Notebook: a nanobody against the enamine deaminase RidA

The chemical problem here is a mixed surface. The patch of target to be covered is partly greasy and partly polar, and it carries several positive charges close to the greasy parts. A binder has to bury the first kind of surface without leaving the second unpaired. The target is the enamine deaminase RidA from Mesorhabditis, and the binder is a nanobody. Every structure and every outcome below comes from computation; nothing has been measured at the bench.

Target sequence: MKRVINSSKVPSISAPLSQAIQAGDFIFVSGQVGRESNGDLGKTVERQVELALRHIESILHEVGATMENVVKVSVWLADIKSAPSMNLIYKKFFSNNPPARAAYQVAKLPMDACVEIEAIAHLPKKSKL
Starting nanobody sequence: QVQLVESGGGLAKPGGSLRLSCVATGTVGKMIYMGWYRQAPGKDRELVAEISGARYAVYADSVKGRFTISRDDAKNAVYLQMSDLKSEDTAVYYCNIEVYYSSRGFGYLDDYWGQGTRVTVSS

Here is the predicted structure of the unmutated complex.
């Protein structure tokens, strides 16, 4: 059974998607572009990375997961030359035992964003007696 | 430690109604998922209904339109309103609550189960 996750702290979108889905012990977080609370894109790639990762964090917090629960991240860049700038911000969110990651350039992102980030998290249940 | 107190089970006639209640006591953290499961004799335990946060409830196909789940976070409670009861609804009903906790910044859900309350629907 799919469990729908939604955070009111993340700007809404009218596309046919859920912000995240939990299935079993795993959470699949939809790709996040870095939008300010008013819906506008952050003005720099660094700001967009920060916002996208904070959106992921807010979504995970709705069900008691944290960024430490993230096991896989995909980073989609409009320009791969932005990867060092992305990494500078990214490492603030994933400093200990960072998740598996892919990062690559794409032809175009929604809203002409510089970056889009998706994540998979593992939210285990405590062992029973 | 969380303890669940269930009530509201019993005997009903076909077409009748019952309301199950489950109240969590003790040091209760943030309850993320709250739900009701049932087990009929000789069957596996199955989900009846679950509610996550205030916004999303899901139901087994067999009870959709007849049962309503709700939660009251101020009272640490989950409810199952059962209407239009049928003989196939006869089972032991279990309350389940998944509670958030963290260890060293890593999140976990912990499972708590009620003792079960019997619902019997007979003509």
């Amino acid at each position: 059974m799919k469990r729908v996750i939604n955070s009111s702290k993340v700007p809404s979108i009218s596309a046919p998607l859920s912000q995240a889905i939990q299935a079993g012990d795993f959470i699949f977080v939809s790709g996040q572009v870095g939008r300010e609370s008013n819906g506008d894109l952050g003005k720099t790639v660094e700001r967009q990375v920060e916002l996208a990762l904070r959106h992921i964090e807010s979504i995970l917090h709705e069900v008691g997961a944290t960024m430490e629960n993230v096991v896989k991240v995909s980073v989609w860049l409009a320009d791969i030359k932005s990867a060092p700038s992305m990494n500078l911000i990214y490492k603030k969110f994933f400093s200990n035992n960072p998740p598996a990651r892919a990062a690559y350039q794409v032809a175009k992102l929604p809203m002409d964003a510089c970056v889009e980030i998706e994540a998979i998290a593992h939210l285990p249940k405590k062992s029973k007696l | 430690q969380v303890q669940l107190v269930e009530s509201g089970g019993g005997l009903a006639k076909p077409g009748g109604s019952l309301r199950l209640s489950c109240v969590a006591t003790g040091t209760v953290g943030k309850m993320i998922y709250m739900g009701w499961y049932r087990q009929a004799p000789g069957k596996d335990r199955e989900l009846v209904a679950e509610i996550s946060g205030a916004r999303y409830a899901v139901y087994a196909d067999s009870v959709k339109g007849r049962f309503t789940i709700s939660r009251d976070d101020a009272k640490n409670a989950v409810y199952l309103q059962m209407s239009d009861l049928k003989s196939e609804d006869t089972a032991v009903y279990y309350c389940n609550i998944e509670v958030y906790y963290s260890s060293r910044g890593f999140g976990y859900l912990d499972d708590y189960w009620g003792q079960g309350t019997r619902v019997t629907v007979s003509s």

Numbering runs sequentially along each chain as shown. On the target, the greasy surface includes Met1, Val63, Leu123 and Pro124, and the positive charges are Arg3, Lys125 and Lys126. In the starting model, the binder's Glu50 pairs with Arg3, Glu98 with Arg3 and Lys125, and Asp111 with Lys125. Binder Tyr33, in CDR1, lies on Arg3 and hydrogen-bonds to Gln22. The long CDR3 covers much of the rest, with Phe106 set against Glu68, Asn69 and Pro124. This design is the first incumbent.

1. The first variant carries G105N, in CDR3. Gly105 gives the target one contact, a hydrogen bond from its own backbone to Thr66. On this prediction, G105N would make binding no different, and the incumbent stays. Asn105 keeps the same bond, probably because the backbone makes it and the side chain is not involved.

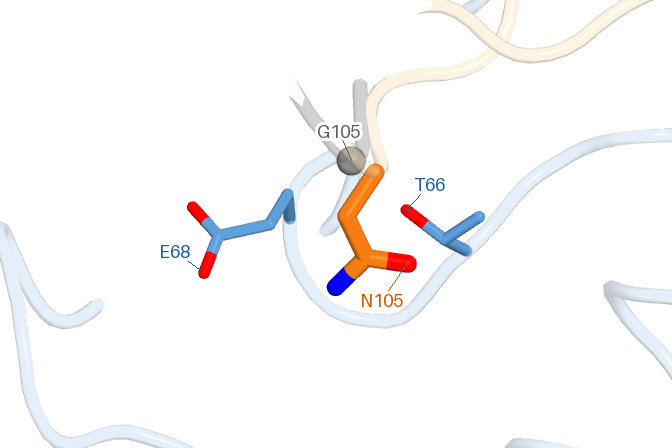
Close-up of G105N near target residues Thr66 and Glu68, with the old side chain in gray, the new one in orange and the target's residues in blue. Each close-up shows one of several predicted models, with close polar atoms joined by dashes; only those that persist from model to model count as bonds in the text.

2. This variant joins Y33D in CDR1 to V58I in CDR2. Tyr33 covers Arg3 and bonds to Gln22, while Val58 touches Met1. Checked in silico, Y33D/V58I looks like a binder downgrade, and it is dropped. The model cannot place the variant reliably, so there are no new contacts to read. Asp33 has no aromatic ring to lay on Arg3, which may matter, but the two mutations are not separated.

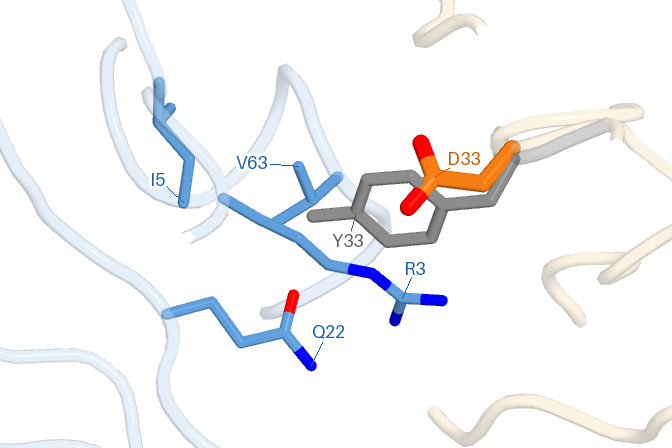
Close-up of Y33D, laid onto the earlier design's pose, near target residues Arg3, Ile5, Gln22 and Val63.

3. The mutation is Y100V, in CDR3, where Tyr100 rests on Gly64 of the target. Y100V is expected to strengthen the complex with the target, and it becomes the incumbent. Val100 still rests on Gly64. Elsewhere, binder Lys30 gains a hydrogen bond to the backbone of His61 and Leu109 reaches Lys125, while Val58 loses Met1 and Tyr101 loses Lys126. A smaller side chain may simply suit this spot better.

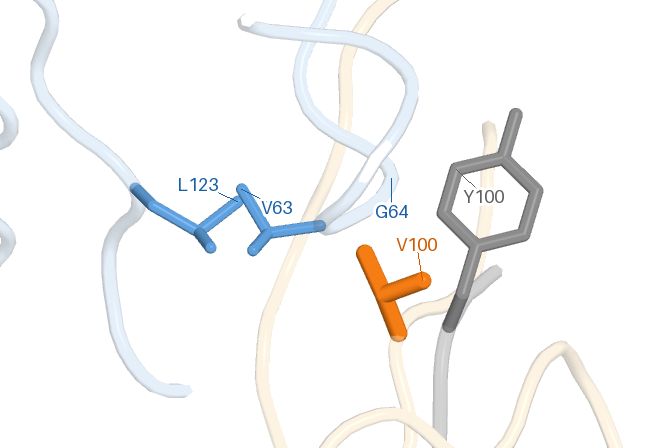
Close-up of Y100V near target residues Val63, Gly64 and Leu123.

4. Next is L109N, in CDR3. Leu109 lies against Leu123 and Lys125, and its backbone bonds to the backbones of Pro124 and Lys126. For the L109N variant, the predicted strength of binding persists, so the incumbent is unchanged. Asn109 keeps the backbone bonds and the Leu123 contact and adds a hydrogen bond to Lys125. That polar gain may offset the lost grease.

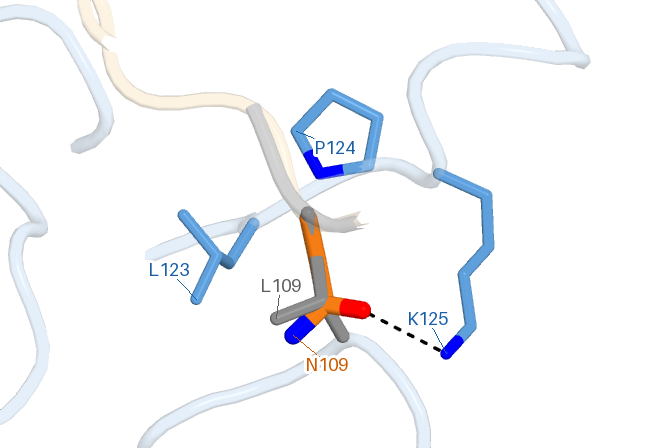
Close-up of L109N near target residues Leu123, Pro124 and Lys125.

5. F106Y adds a hydroxyl to the CDR3 ring that sits against Glu68, Asn69 and Pro124. The target is predicted to associate more readily with the F106Y variant than with the incumbent, and the mutation is carried forward. Tyr106 keeps all three contacts and gains hydrogen bonds to His122, at both its side chain and its backbone. Those added bonds are the likely reason.

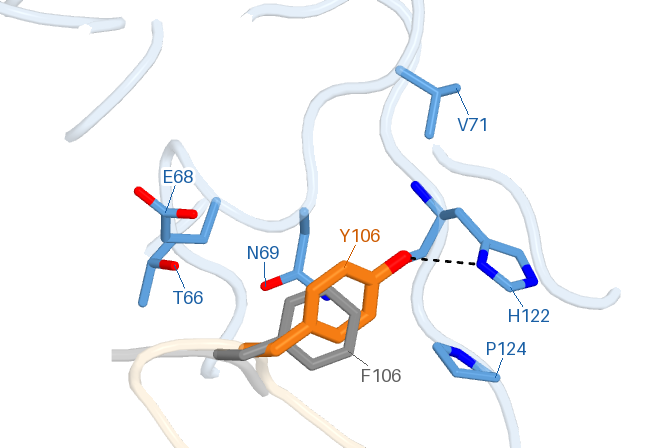
Close-up of F106Y near target residues Thr66, Glu68, Asn69, Val71, His122 and Pro124.

6. Two mutations come together, I32Y in CDR1 and Y106Q in CDR3. Ile32 touches Val63; Tyr106 has the contacts just described. With I32Y/Y106Q, predicted binding weakens drastically, and the incumbent stays. Tyr32 now bonds to Gln22, but Tyr33 loses its own bond there. Gln106 keeps Glu68 and Asn69 but loses Pro124 and His122. Gln has no ring to offer proline, though the blame cannot be divided between the two mutations.

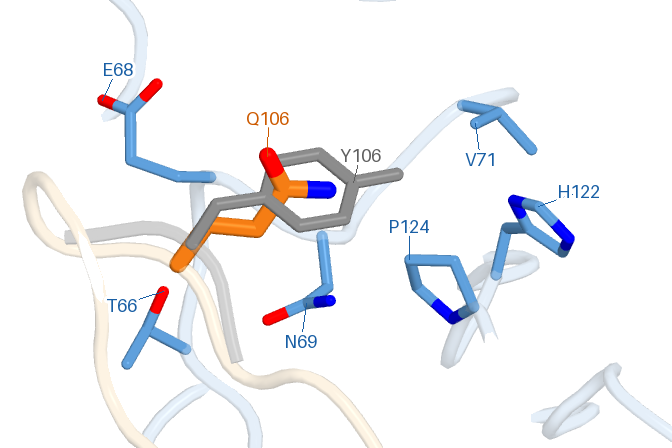
Close-up of Y106Q near target residues Thr66, Glu68, Asn69, Val71, His122 and Pro124.

7. Y112D changes a residue near the end of CDR3 that makes no steady contact with the target. On this prediction, Y112D would make binding far weaker, and it is not kept. The variant has no trustworthy pose, and the contacts do not explain the result. Tyr112 may support the shape of the loop from within the binder, but that is only a guess.

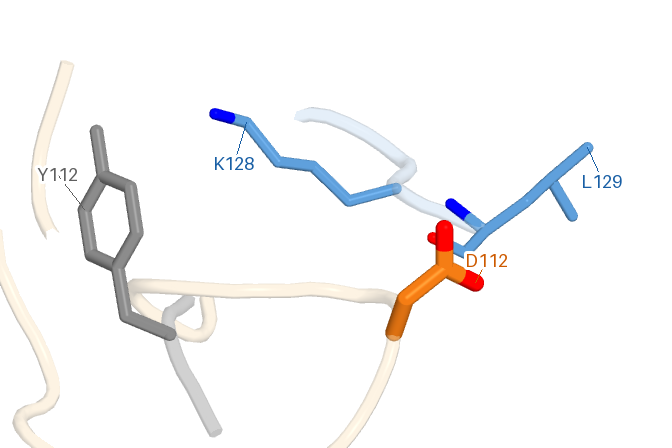
Close-up of Y112D, laid onto the earlier design's pose, near target residues Lys128 and Leu129.

8. L109R returns to the CDR3 leucine on Leu123 and Lys125. Checked in silico, L109R looks like a wash, and the incumbent holds. Arg109 gains a salt bridge with Asp25 and a hydrogen bond to the backbone of Leu123, but it sits near Arg3, a like charge, and binder Glu98 loses its salt bridge with Lys125. The electrostatic gains and losses may roughly cancel.

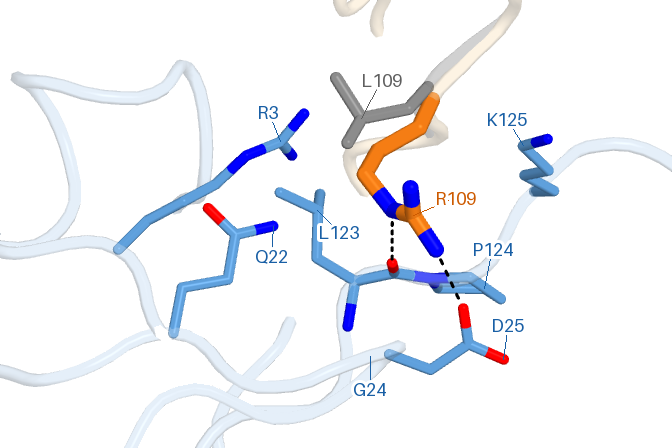
Close-up of L109R near target residues Arg3, Gln22, Gly24, Asp25, Leu123, Pro124 and Lys125.

9. This variant pairs V100A with Y106F, both in CDR3. Val100 rests on Gly64, and Tyr106 holds Glu68, Asn69, Pro124 and His122. V100A/Y106F is expected to strengthen the complex with the target, and both mutations are carried forward. Yet Ala100 makes only slight contact with Val63 and Gly64, Phe106 gives up the His122 bonds, and Leu109 loses Lys125; the one gain is Tyr108 on Lys126. The contacts do not account for the improvement, and the pair is not separated.

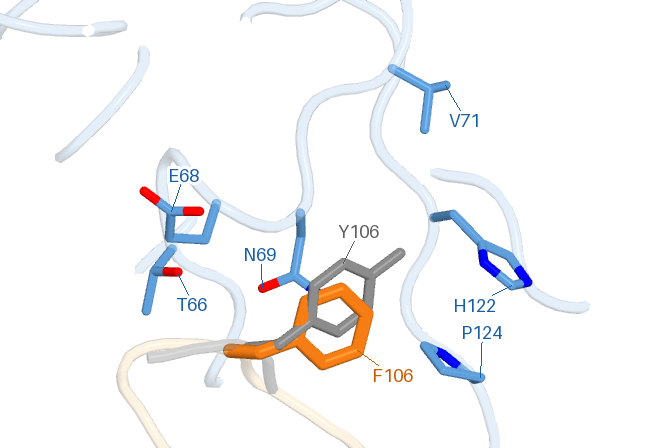
Close-up of Y106F near target residues Thr66, Glu68, Asn69, Val71, His122 and Pro124.

10. F106Y is now combined with L109R. Phe106 covers Glu68, Asn69 and Pro124; Leu109 touches Leu123 and keeps its backbone bonds. For the F106Y/L109R variant, the predicted strength of binding shrinks, and the incumbent stays. Tyr106 regains the His122 bonds and Arg109 pairs with Asp25, but Arg109 also lies near both Arg3 and Lys125, and Glu98 again loses Lys125. Repulsion between like charges may contribute, though neither mutation is tested alone here.

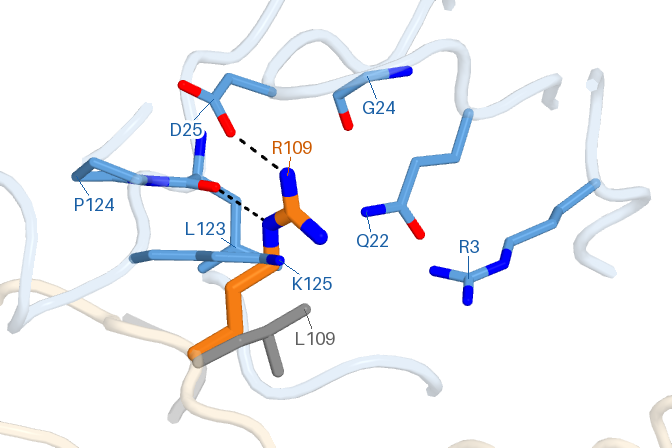
Close-up of L109R near target residues Arg3, Gln22, Gly24, Asp25, Leu123, Pro124 and Lys125.

11. Y33L replaces the CDR1 tyrosine that covers Arg3 and Gln22 and bonds to Gln22. The target is predicted to associate far less readily with the Y33L variant than with the incumbent, which remains. Leu33 still touches Arg3 but loses Gln22 entirely, and Tyr56 loses Asn6. Leucine is greasy but has neither ring nor hydroxyl, a plausible reason for the drop.

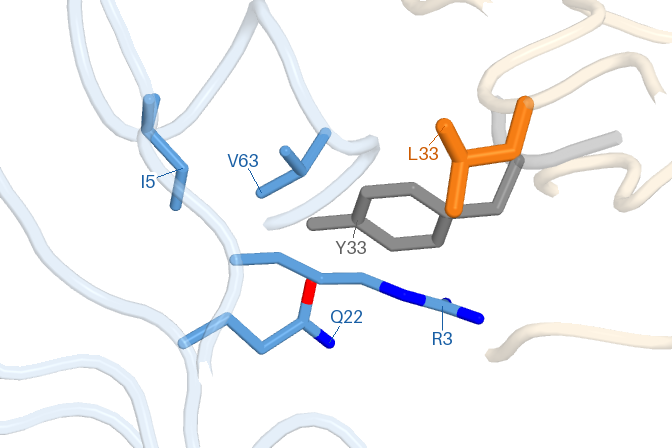
Close-up of Y33L near target residues Arg3, Ile5, Gln22 and Val63.

12. Y33T tries a small side chain with a hydroxyl at the same place. With Y33T, predicted binding weakens greatly, and the mutation is set aside. Thr33 keeps Arg3 but makes no contact with Gln22, while Asp111 adds a contact with Lys125. Threonine is probably too small to stand in for the tyrosine.

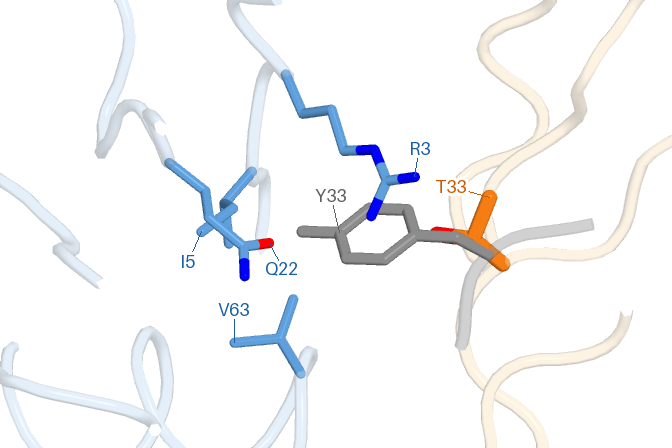
Close-up of Y33T near target residues Arg3, Ile5, Gln22 and Val63.

13. G107Y puts a large ring where CDR3 has a glycine, whose backbone bonds to Asn69. On this prediction, G107Y would make binding far weaker, and the incumbent stands. Tyr107 keeps that bond and even gains contact with Gly64 and Thr66, so the contacts do not show the cost. The added bulk may be poorly tolerated here.

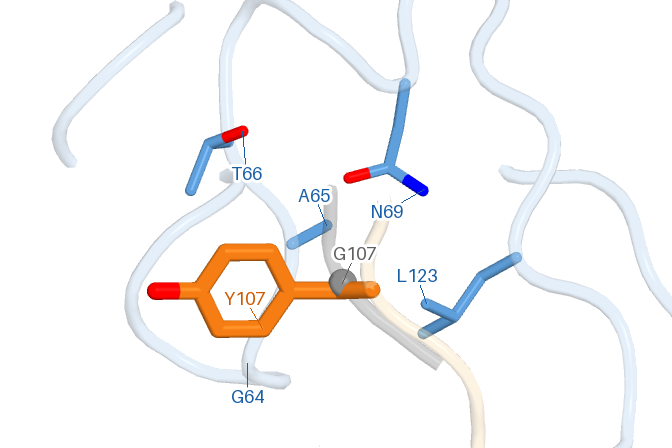
Close-up of G107Y near target residues Gly64, Ala65, Thr66, Asn69 and Leu123.

14. G105S and L109F arrive together in CDR3. Gly105 bonds to Thr66 through its backbone, and Leu109 touches Leu123. Checked in silico, G105S/L109F looks like a severe binder downgrade, and it is not adopted. Ser105 keeps its bond, and Phe109 spreads over Leu123, Pro124 and Lys125, but Glu98 loses Lys125. L109R alone loses that same salt bridge without a predicted penalty, so the contacts leave this drop largely unexplained.

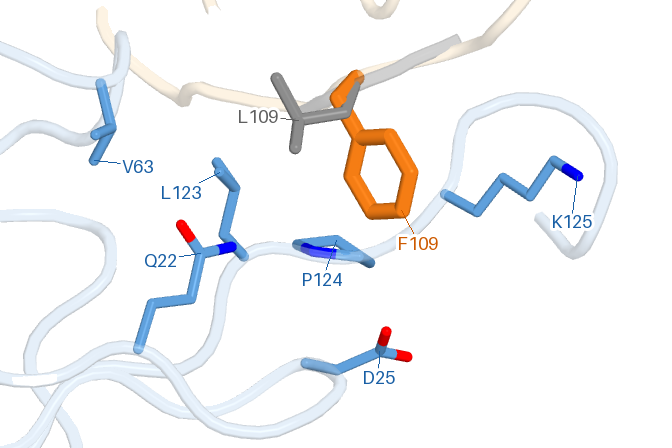
Close-up of L109F near target residues Gln22, Asp25, Val63, Leu123, Pro124 and Lys125.

15. E50N removes a negative charge from CDR2, where Glu50 forms a salt bridge with Arg3. E50N is expected to weaken the complex with the target greatly, and Glu50 stays. No dependable pose emerges for the variant. Asparagine is neutral and cannot replace the salt bridge, which is the likely reason.

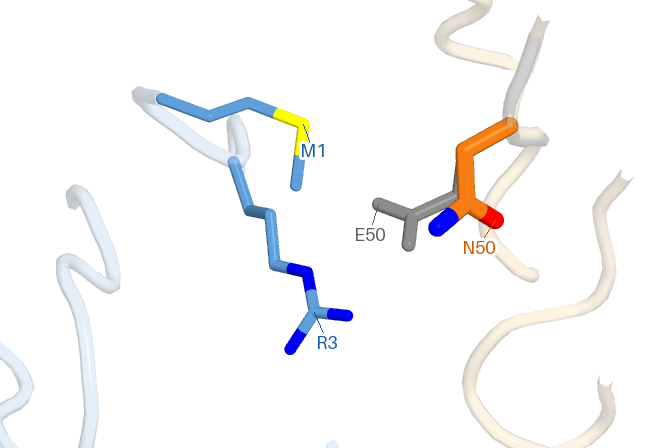
Close-up of E50N, laid onto the earlier design's pose, near target residues Met1 and Arg3.

16. Y56F strips the hydroxyl from a CDR2 tyrosine that lies against Val4 and Asn6. For the Y56F variant, the predicted strength of binding persists, and the incumbent is kept. Phe56 makes the same two contacts, which suggests that the ring matters here and the hydroxyl does not.

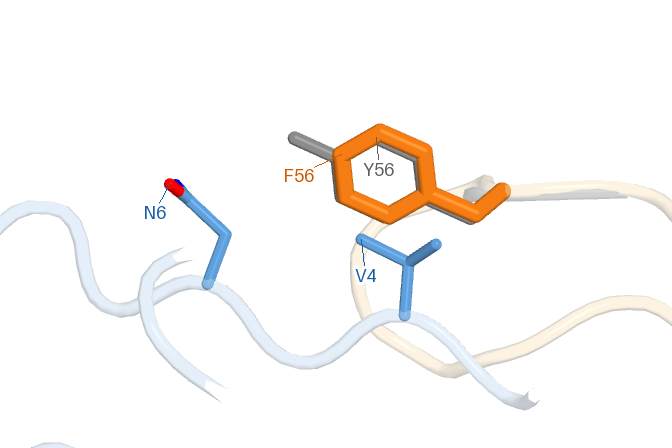
Close-up of Y56F near target residues Val4 and Asn6.

17. Y33P in CDR1 is joined to Y56V in CDR2. Tyr33 serves Arg3 and Gln22; Tyr56 serves Val4 and Asn6. The target is predicted to associate far less readily with the Y33P/Y56V variant than with the incumbent, which stays. Pro33 keeps only Arg3, and Val56 has no steady contact. New touches on Arg3 and Lys125 by other binder residues do not make up for this. Two aromatic rings are lost at once, and their shares cannot be told apart.

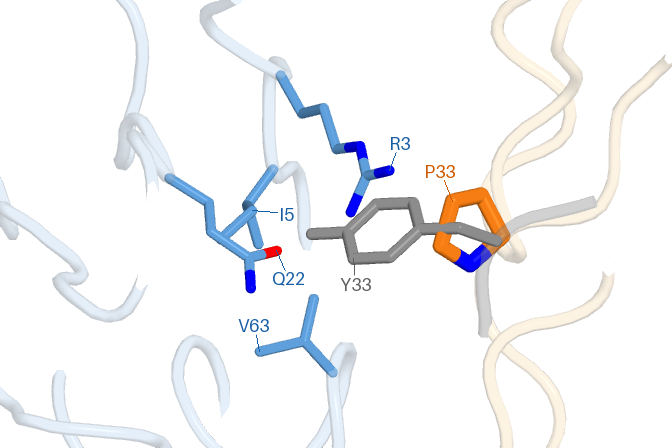
Close-up of Y33P near target residues Arg3, Ile5, Gln22 and Val63.

18. Y33F keeps the CDR1 ring and removes only its hydroxyl. With Y33F, predicted binding weakens, and the incumbent is retained. Phe33 still covers Arg3 and Gln22 and adds Val63, but the hydrogen bond to Gln22 is gone. Losing that bond is the likely cause.

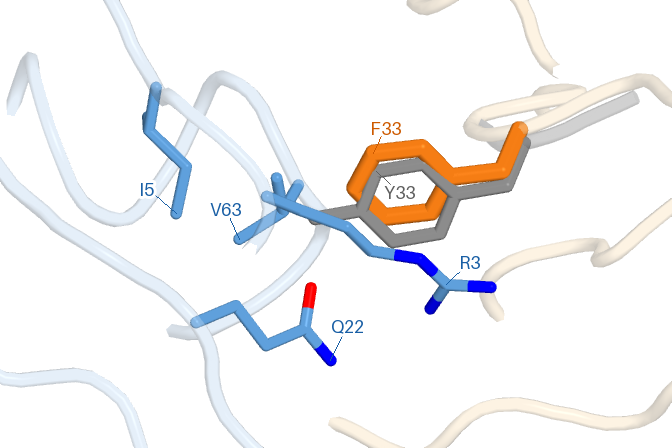
Close-up of Y33F near target residues Arg3, Ile5, Gln22 and Val63.

The best design is therefore the V100A/Y106F variant. Because position 106 has returned to its original phenylalanine, it differs from the start only by alanine in place of Tyr100, and it is predicted to bind far more strongly than the start.
Final nanobody sequence: QVQLVESGGGLAKPGGSLRLSCVATGTVGKMIYMGWYRQAPGKDRELVAEISGARYAVYADSVKGRFTISRDDAKNAVYLQMSDLKSEDTAVYYCNIEVAYSSRGFGYLDDYWGQGTRVTVSS

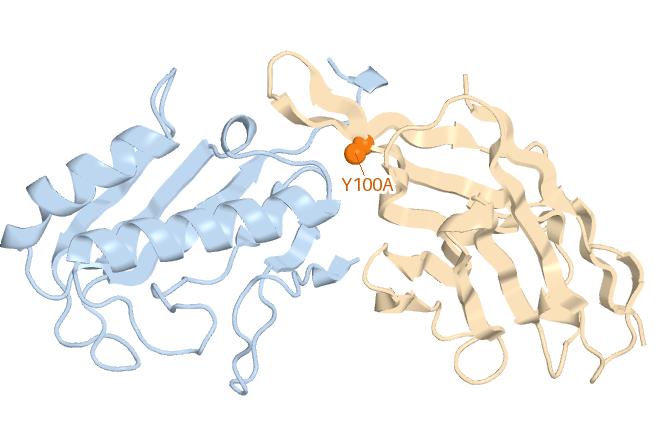
The whole final complex, with the target in pale blue, the binder in pale orange and the side chain that differs from the start as orange spheres.

What this target wants from a binder, as far as the predictions go, begins with Tyr33. They favor a side chain with both a ring and a hydroxyl, set on Arg3 and Gln22: every replacement tried is worse, and leucine, threonine and phenylalanine each fail alone. Position 50 should keep its acid for Arg3. Glu98 and Asp111 also put acids near the target's positive charges, although neither is tested. Position 56 favors an aromatic ring, with or without the hydroxyl.

In CDR3, position 100 favors a small side chain. Valine beats tyrosine alone; alanine does better still, but only alongside Y106F. Position 106 suits an aromatic ring against Pro124. Tyrosine beats phenylalanine while Val100 is present, but which is better beside Ala100 remains open. Position 109 tolerates asparagine or arginine in place of leucine when Val100 is present, though arginine near Arg3 and Lys125 is a risk, and phenylalanine appears only in a losing pair. Gly107 is best left without a bulky side chain, and Tyr112 best left alone, even though it makes no steady contact with the target.